Interviewer: We start with a 72-residue minibinder against a eukaryotic pyridoxal kinase.

Target: MPFHFRSFCGVLRQPLRNIHLRGFPASHIFRARISGMAPPILSLALPSETGRVLSIQSHTVQGYVGNKSSVFPLQLLGYDVDPINSVQFSNHTGYPTFKGQVLNGKQLWELIEGLEENNLLYYTHLLTGYIGSVSFLNTVLEVVHKLRTVNPKLTYVCDPVMGDEGKLYVPPELVSVYREKVVPVASMLTPNQFEAEKLTASRIESESDGREACNILHAAGPSKVQYLIHKSHAKP

Starting binder: SKIIIHLKEIVMFLKNVIIPMLMILDAFLPDSEENKEKKKIIRKLIDISVDKYEEYKEKLKEEEEEERRRRR

The two are predicted to dock like this:
Amino acid sequence: MPFHFRSFCGVLRQPLRNIHLRGFPASHIFRARISGMAPPILSLALPSETGRVLSIQSHTVQGYVGNKSSVFPLQLLGYDVDPINSVQFSNHTGYPTFKGQVLNGKQLWELIEGLEENNLLYYTHLLTGYIGSVSFLNTVLEVVHKLRTVNPKLTYVCDPVMGDEGKLYVPPELVSVYREKVVPVASMLTPNQFEAEKLTASRIESESDGREACNILHAAGPSKVQYLIHKSHAKP
Amino acid sequence: SKIIIHLKEIVMFLKNVIIPMLMILDAFLPDSEENKEKKKIIRKLIDISVDKYEEYKEKLKEEEEEERRRRR
Repeated sequence: MPFHFRSFCGVLRQPLRNIHLRGFPASHIFRARISGMAPPILSLALPSETGRVLSIQSHTVQGYVGNKSSVFPLQLLGYDVDPINSVQFSNHTGYPTFKGQVLNGKQLWELIEGLEENNLLYYTHLLTGYIGSVSFLNTVLEVVHKLRTVNPKLTYVCDPVMGDEGKLYVPPELVSVYREKVVPVASMLTPNQFEAEKLTASRIESESDGREACNILHAAGPSKVQYLIHKSHAKP
Repeated sequence: SKIIIHLKEIVMFLKNVIIPMLMILDAFLPDSEENKEKKKIIRKLIDISVDKYEEYKEKLKEEEEEERRRRR
């Protein structure tokens, strides 16, 4: 059985802290004070850096996935976080049943238009997670472009959720869209080992395979790749 | 059984809460000399958490298989 090692692929580029206060309309500063102030306990979390994150991920009423897992750690680091919930479900889909609603691409774009019309579309980071359809992913690509017209230094952090341990959780056609359209525009990718294999069309069975996969991804666009290689070792 | 329910809860907490939160902290904490030790701690916690996730996943698999044997 092959052994897999933990690795964090990193040609480490410094995160870009390109919040240019000269380019901030007063409404962005004013809006953050009025609508986005963290609770008092979170304001005591003392990271040395700030930024604004648009986070397009899932939400569940009970439990934690997507935005519900991400918003608090980002706030702890001092980011202003604006979540768009791509789904709102009662619970994660690992339970026998779930109920809820799915945001479609048109509805996502309407939110972006509303932010733009009010001059609120300045972000330092875009974060995306699980995406269930090609049409929604194509709309996300349009969002990346639009956000970069407002801030050319936007950092797109993409969690390319596709599957794990040999099992694909998304329609297969999403794999090619990620590989061909998302990777070239992403600033950072956070795949697991299965997803890294899908993005590079390769097998990862050793640490050197993992480094090669990261080299392929770096050549394709992203300056950072963070991924987990985890496998229980089966003894011969 | 009650053991299977508890194991499922542990597995899902590690998978959906602990590991994703640590991954976000590592991804968004800037790479700087100031943060170097913090990132090392976060990455160690990720390693520990993934090891525990795999351990509990295997325990769950074993209990589910034993439950099947008891029923038939």

How does the binder sit?

Designer: Its first helix makes most of the interface. Binder M21, I24 and L25 gather around target P73, while F28 nestles among target V53, L74, Y79, H125, L127 and V157. On the second helix, V50 meets target H230 and K57 forms a salt bridge with target E165. These structures and all binding effects are computed, so experiments might show otherwise.

Interviewer: What does the first trial, E37K, do?

Designer: Predicted binding is essentially unchanged. Neither glutamate nor lysine at this second-helix position keeps contact with the target, which probably explains why reversing the charge matters little. The starting design remains the baseline.

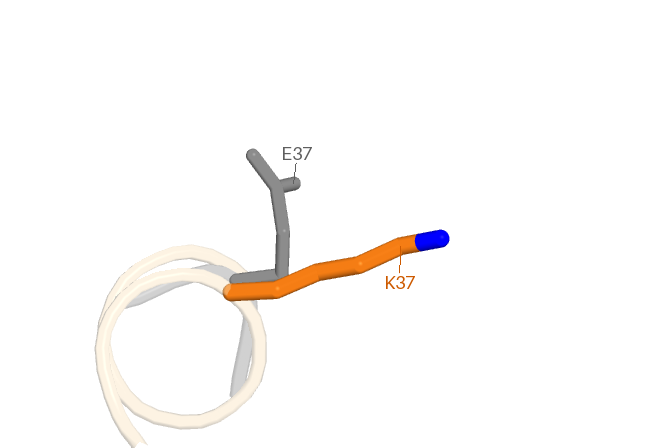
E37K, with no target residue near enough to draw; close-ups show old side chains in gray, new ones in orange and target residues in blue. These views use one predicted model apiece and draw its polar contacts as dashes; the text follows the consensus of the predictions, so the two can differ.

Interviewer: What about M12W+V17G+L29S?

Designer: That is a better predicted binder and becomes the baseline. On the first helix, M12 only grazes target H92, whereas the broad W12 ring rests against target V65 and H92. G17 gives up valine's packing on target Y64, and loop residue 29 stays marginal to target L77. Tryptophan's added surface may help, but the pose shifts and no substitution is tested alone.

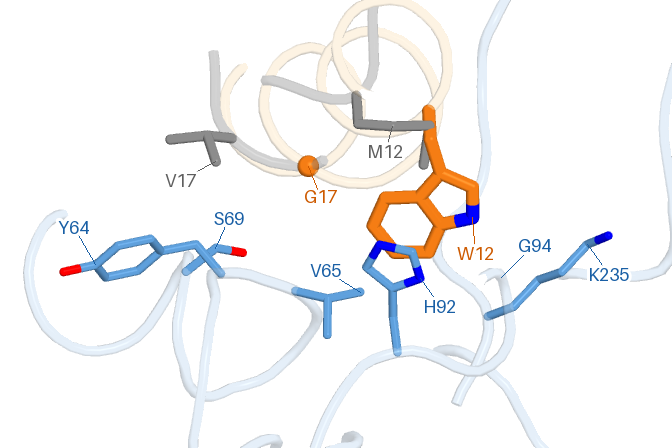
M12W and V17G with target Y64, V65, S69 and H92.

Interviewer: How does M23F+R43T fare?

Designer: It is predicted to impair binding severely and is dropped. In the baseline, M23 lies against target T190, Q226 and L228, and R43 sits near the like-charged target K224. The variant cannot be placed reliably. A rigid ring may not fit where methionine bends, though R43T could also contribute.

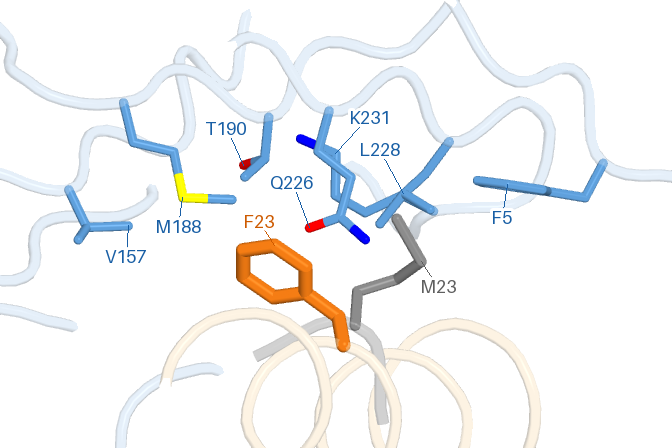
M23F with target M188, T190, Q226 and L228.

Interviewer: And D26S+A27W+K57N?

Designer: The combination is computed to be unfavorable, so the baseline stands. S26 loses aspartate's hydrogen bond to target Q226, and N57 loses the salt bridge to target E165. W27 spreads over target M188, T190 and Q226, but the binder moves and its I24 and F28 lose some packing. Tryptophan's bulk or the missing charge pair could be responsible.

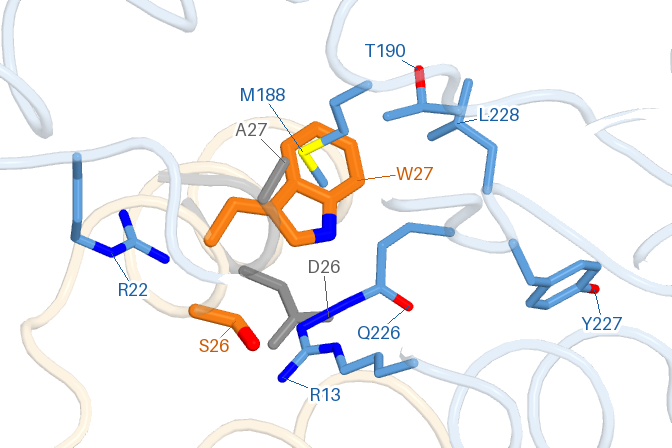
A27W and D26S with target M188, T190 and Q226.

Interviewer: What happens with N16D alone?

Designer: It is predicted to improve binding and is carried forward. Asparagine here in the first helix merely brushes target V65; aspartate packs against it and hydrogen-bonds to target H92. A carboxylate is a good acceptor, which may suit that histidine. The pose also adjusts, moving binder W12 off target V65 and onto G94 and Y95, and bringing binder F13 against target Y64.

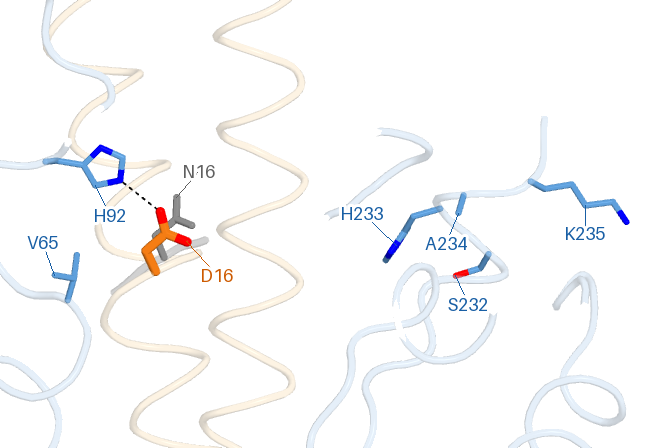
N16D with target V65, H92 and K235.

Interviewer: What comes of K44E?

Designer: It is computed to be about neutral and is not kept. Although the pose shifts, neither side chain at this second-helix site steadily engages the target, so the new charge seemingly has no partner.

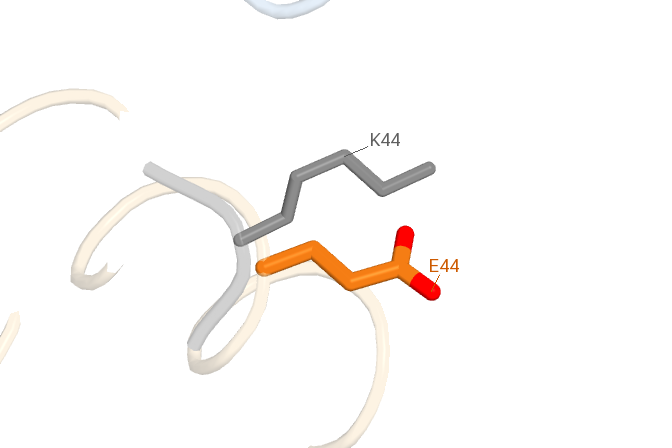
K44E, with no target residue close enough to show.

Interviewer: How about F13W?

Designer: This variant is a poorer predicted binder. Phenylalanine packs against target Y64, while tryptophan hardly reaches it. The larger ring system apparently cannot settle into the same arrangement, so F13 stays.

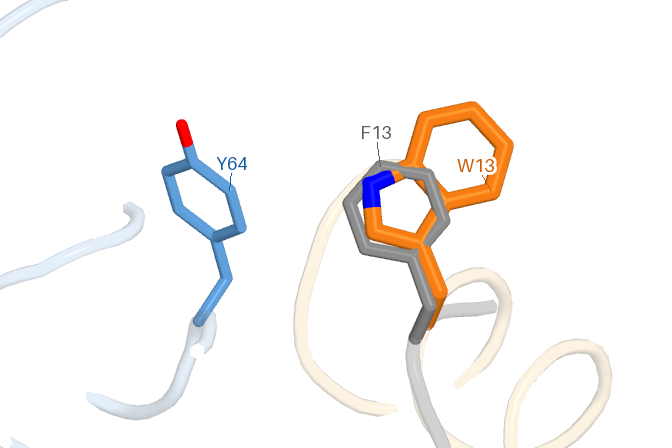
F13W with target Y64.

Interviewer: What does M23R change?

Designer: Predicted binding stays about level, and methionine is retained. Arginine's long stem lies along target T190 and L228, and it hydrogen-bonds to the backbone of target Q226. Meanwhile binder A27 loses its packing on target M188, and binder V50 on target L228, so gains and losses may cancel.

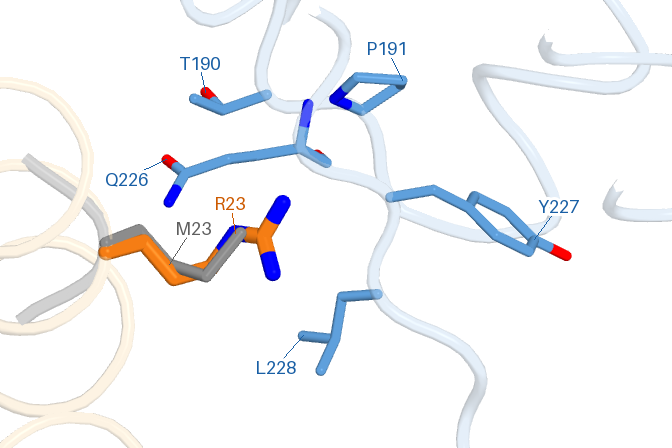
M23R with target T190, Q226 and L228.

Interviewer: And E37K+V50M?

Designer: There is no appreciable change in predicted binding, and neither is kept. Position 37 still has no lasting contact. M50 touches target L228 and H230 just as valine does, so its extra length seems to add nothing.

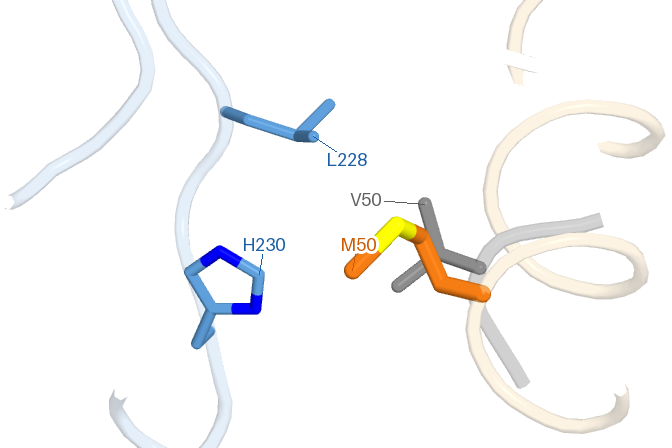
V50M with target L228 and H230.

Interviewer: What about the pairing M23R+D26Y?

Designer: The pair is computed to be roughly neutral, leaving the baseline as it is. R23 hydrogen-bonds to the backbone of target T190 and Q226, while Y26 replaces aspartate's hydrogen bond to target Q226 with packing. Since M23R alone is also neutral, that aspartate bond looks dispensable here.

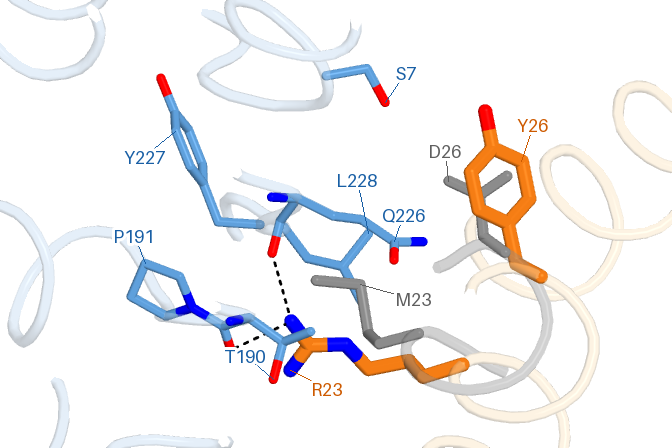
M23R and D26Y with target T190, Q226 and L228.

Interviewer: How does D26Y+A27I compare?

Designer: It is computed to be favorable, and both substitutions join the baseline. Near the end of the first helix, I27 meets target M188 as alanine does, but offers more nonpolar surface. Y26 only skims target Q226. Fuller packing by isoleucine is a plausible reason, though the pose shifts and A27I is not isolated.

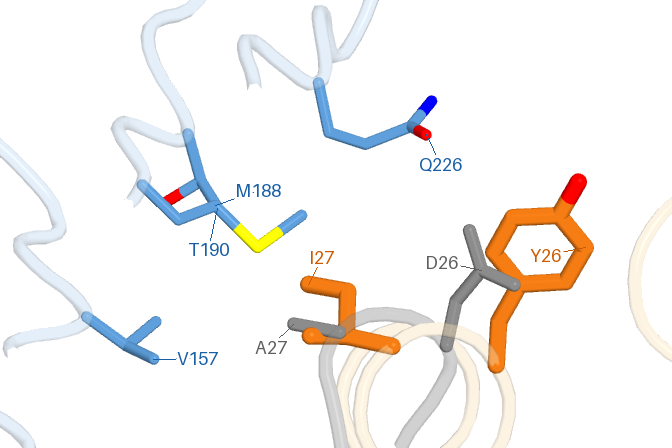
A27I and D26Y with target V157, M188, T190 and Q226.

Interviewer: What is the result of M21R+I27V?

Designer: Together they are predicted to impair binding and are set aside. R21 keeps methionine's contacts with target Y64, S69 and P73, and V27 still meets target M188, so those contacts don't explain it. A charge in a packed site or a smaller side chain at 27 might be the cost.

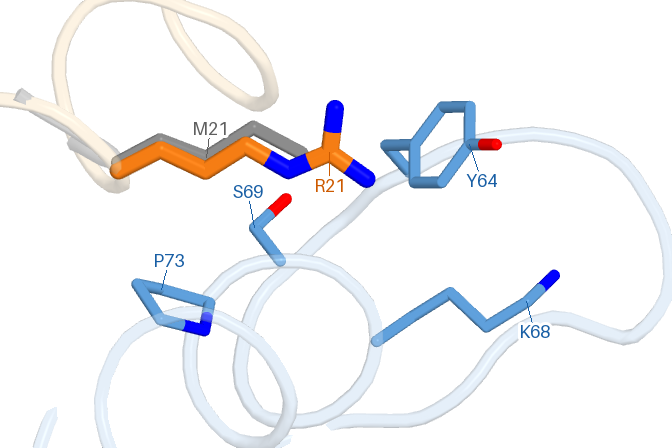
M21R with target Y64, K68, S69 and P73.

Interviewer: And K15E+Y26S+S29F?

Designer: That gives a poorer predicted binder, so the baseline holds. Position 15 has no stable contact before or after, and 26 remains peripheral to target Q226. F29 gains packing on target L77, but the pose shifts and binder F28 loses target V157. That disturbance, or placing E15 near the acidic target D164, might matter; the trial cannot separate them.

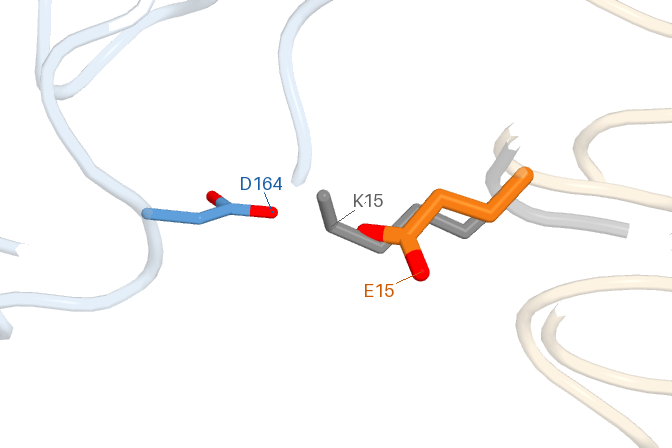
K15E with target D164.

Interviewer: What does D16L+L25Y+E54Q do?

Designer: It is computed to be highly unfavorable and is discarded. No dependable pose emerges, so only the old contacts offer clues. Leucine cannot reproduce D16's hydrogen bond to target H92, and tyrosine may crowd L25's place against target P73 and L77. Binder E54 hydrogen-bonds to target H230 but sits near the like-charged target E165, so glutamine's effect is unclear.

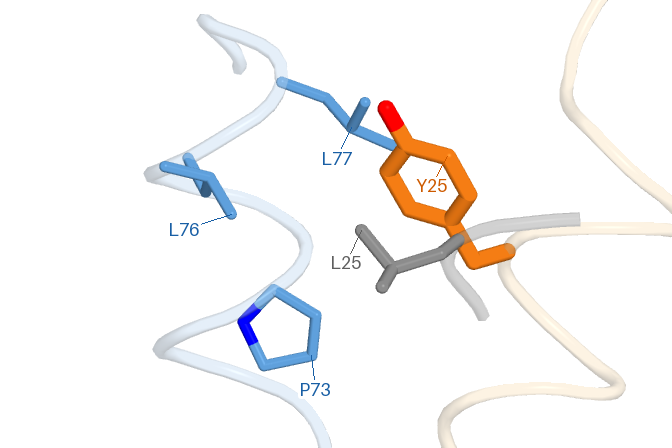
L25Y, laid onto the earlier design's pose, with target P73, L76 and L77.

Interviewer: How about I24M?

Designer: Predicted binding is much the same, and isoleucine stays. Methionine keeps the packing on target S70, P73 and L74 and also reaches target L127. The site appears to accept either nonpolar shape.

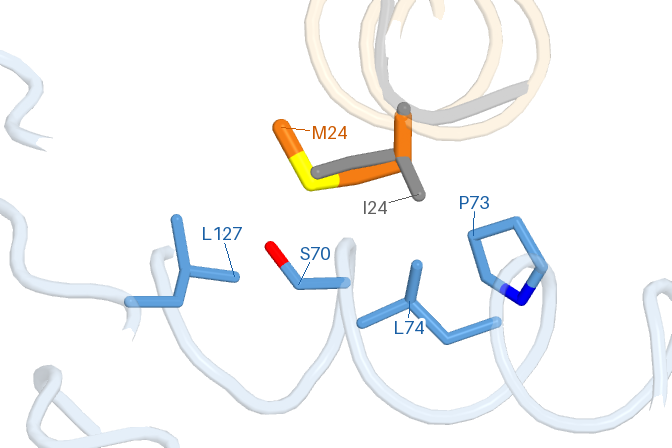
I24M with target S70, P73, L74 and L127.

Interviewer: What about S29L?

Designer: Restoring the original leucine makes little predicted difference, so serine remains. Leucine packs against target L77, which serine only grazes, yet this loop contact seems to count for little. That hints that the earlier gain from M12W+V17G+L29S comes from its helix substitutions.

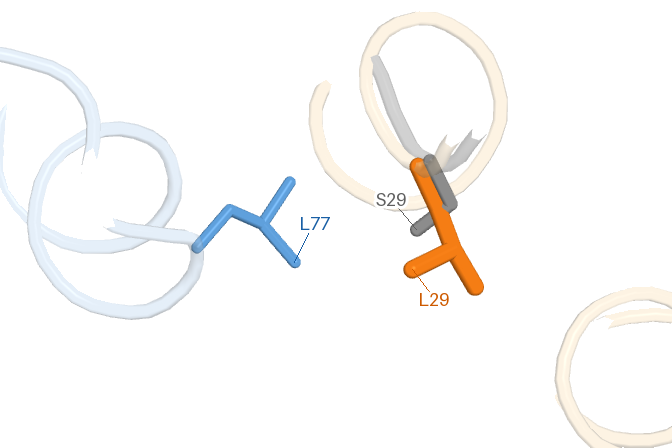
S29L with target L77.

Interviewer: And L25N+K57F?

Designer: This is a far poorer predicted binder and is rejected. Polar N25 loses leucine's packing on target P73 and scarcely touches target L77. F57 lies against target E165 but cannot form a salt bridge. The binder shifts, parting W12 from target Y95 and breaking D16's hydrogen bond to target H92. Either substitution, or both, could drive the loss.

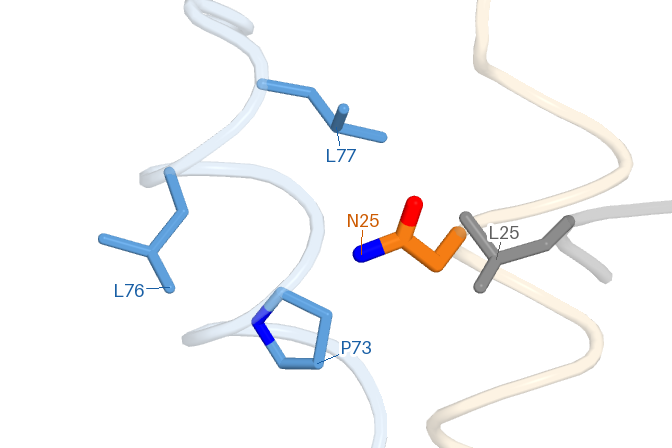
L25N with target P73, L76 and L77.

Interviewer: Which design comes out best overall?

Designer: The one carrying M12W+N16D+V17G+D26Y+A27I+L29S, a far better predicted binder than the start, with a confidently modelled interface.

Final binder: SKIIIHLKEIVWFLKDGIIPMLMILYIFSPDSEENKEKKKIIRKLIDISVDKYEEYKEKLKEEEEEERRRRR

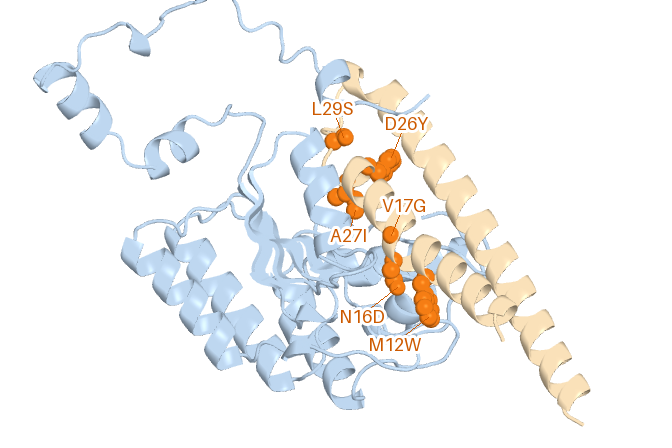
The final complex, with the target pale blue, the binder pale orange and side chains that differ from the start as orange spheres.

Interviewer: So what does this target want from a binder?

Designer: The predictions favor a nonpolar helical face: M21, L25 and isoleucine or methionine at 24 around target P73, I27 on target M188, and F28 among target L74, Y79, H125 and V157. Further along that helix, they favor W12 against target H92 and Y95, phenylalanine at 13 against target Y64, and aspartate at 16 bonding to target H92, the only gain traced to a single substitution. On the second helix, K57 pairs with target E165, while charge at binder 37 and 44 seems unimportant.

They disfavor tryptophan at 13. Less certainly, because these substitutions come in combinations, they argue against phenylalanine at 23, tryptophan at 27, arginine at 21, leucine at 16, asparagine or tyrosine at 25, and removing the positive charge at 57.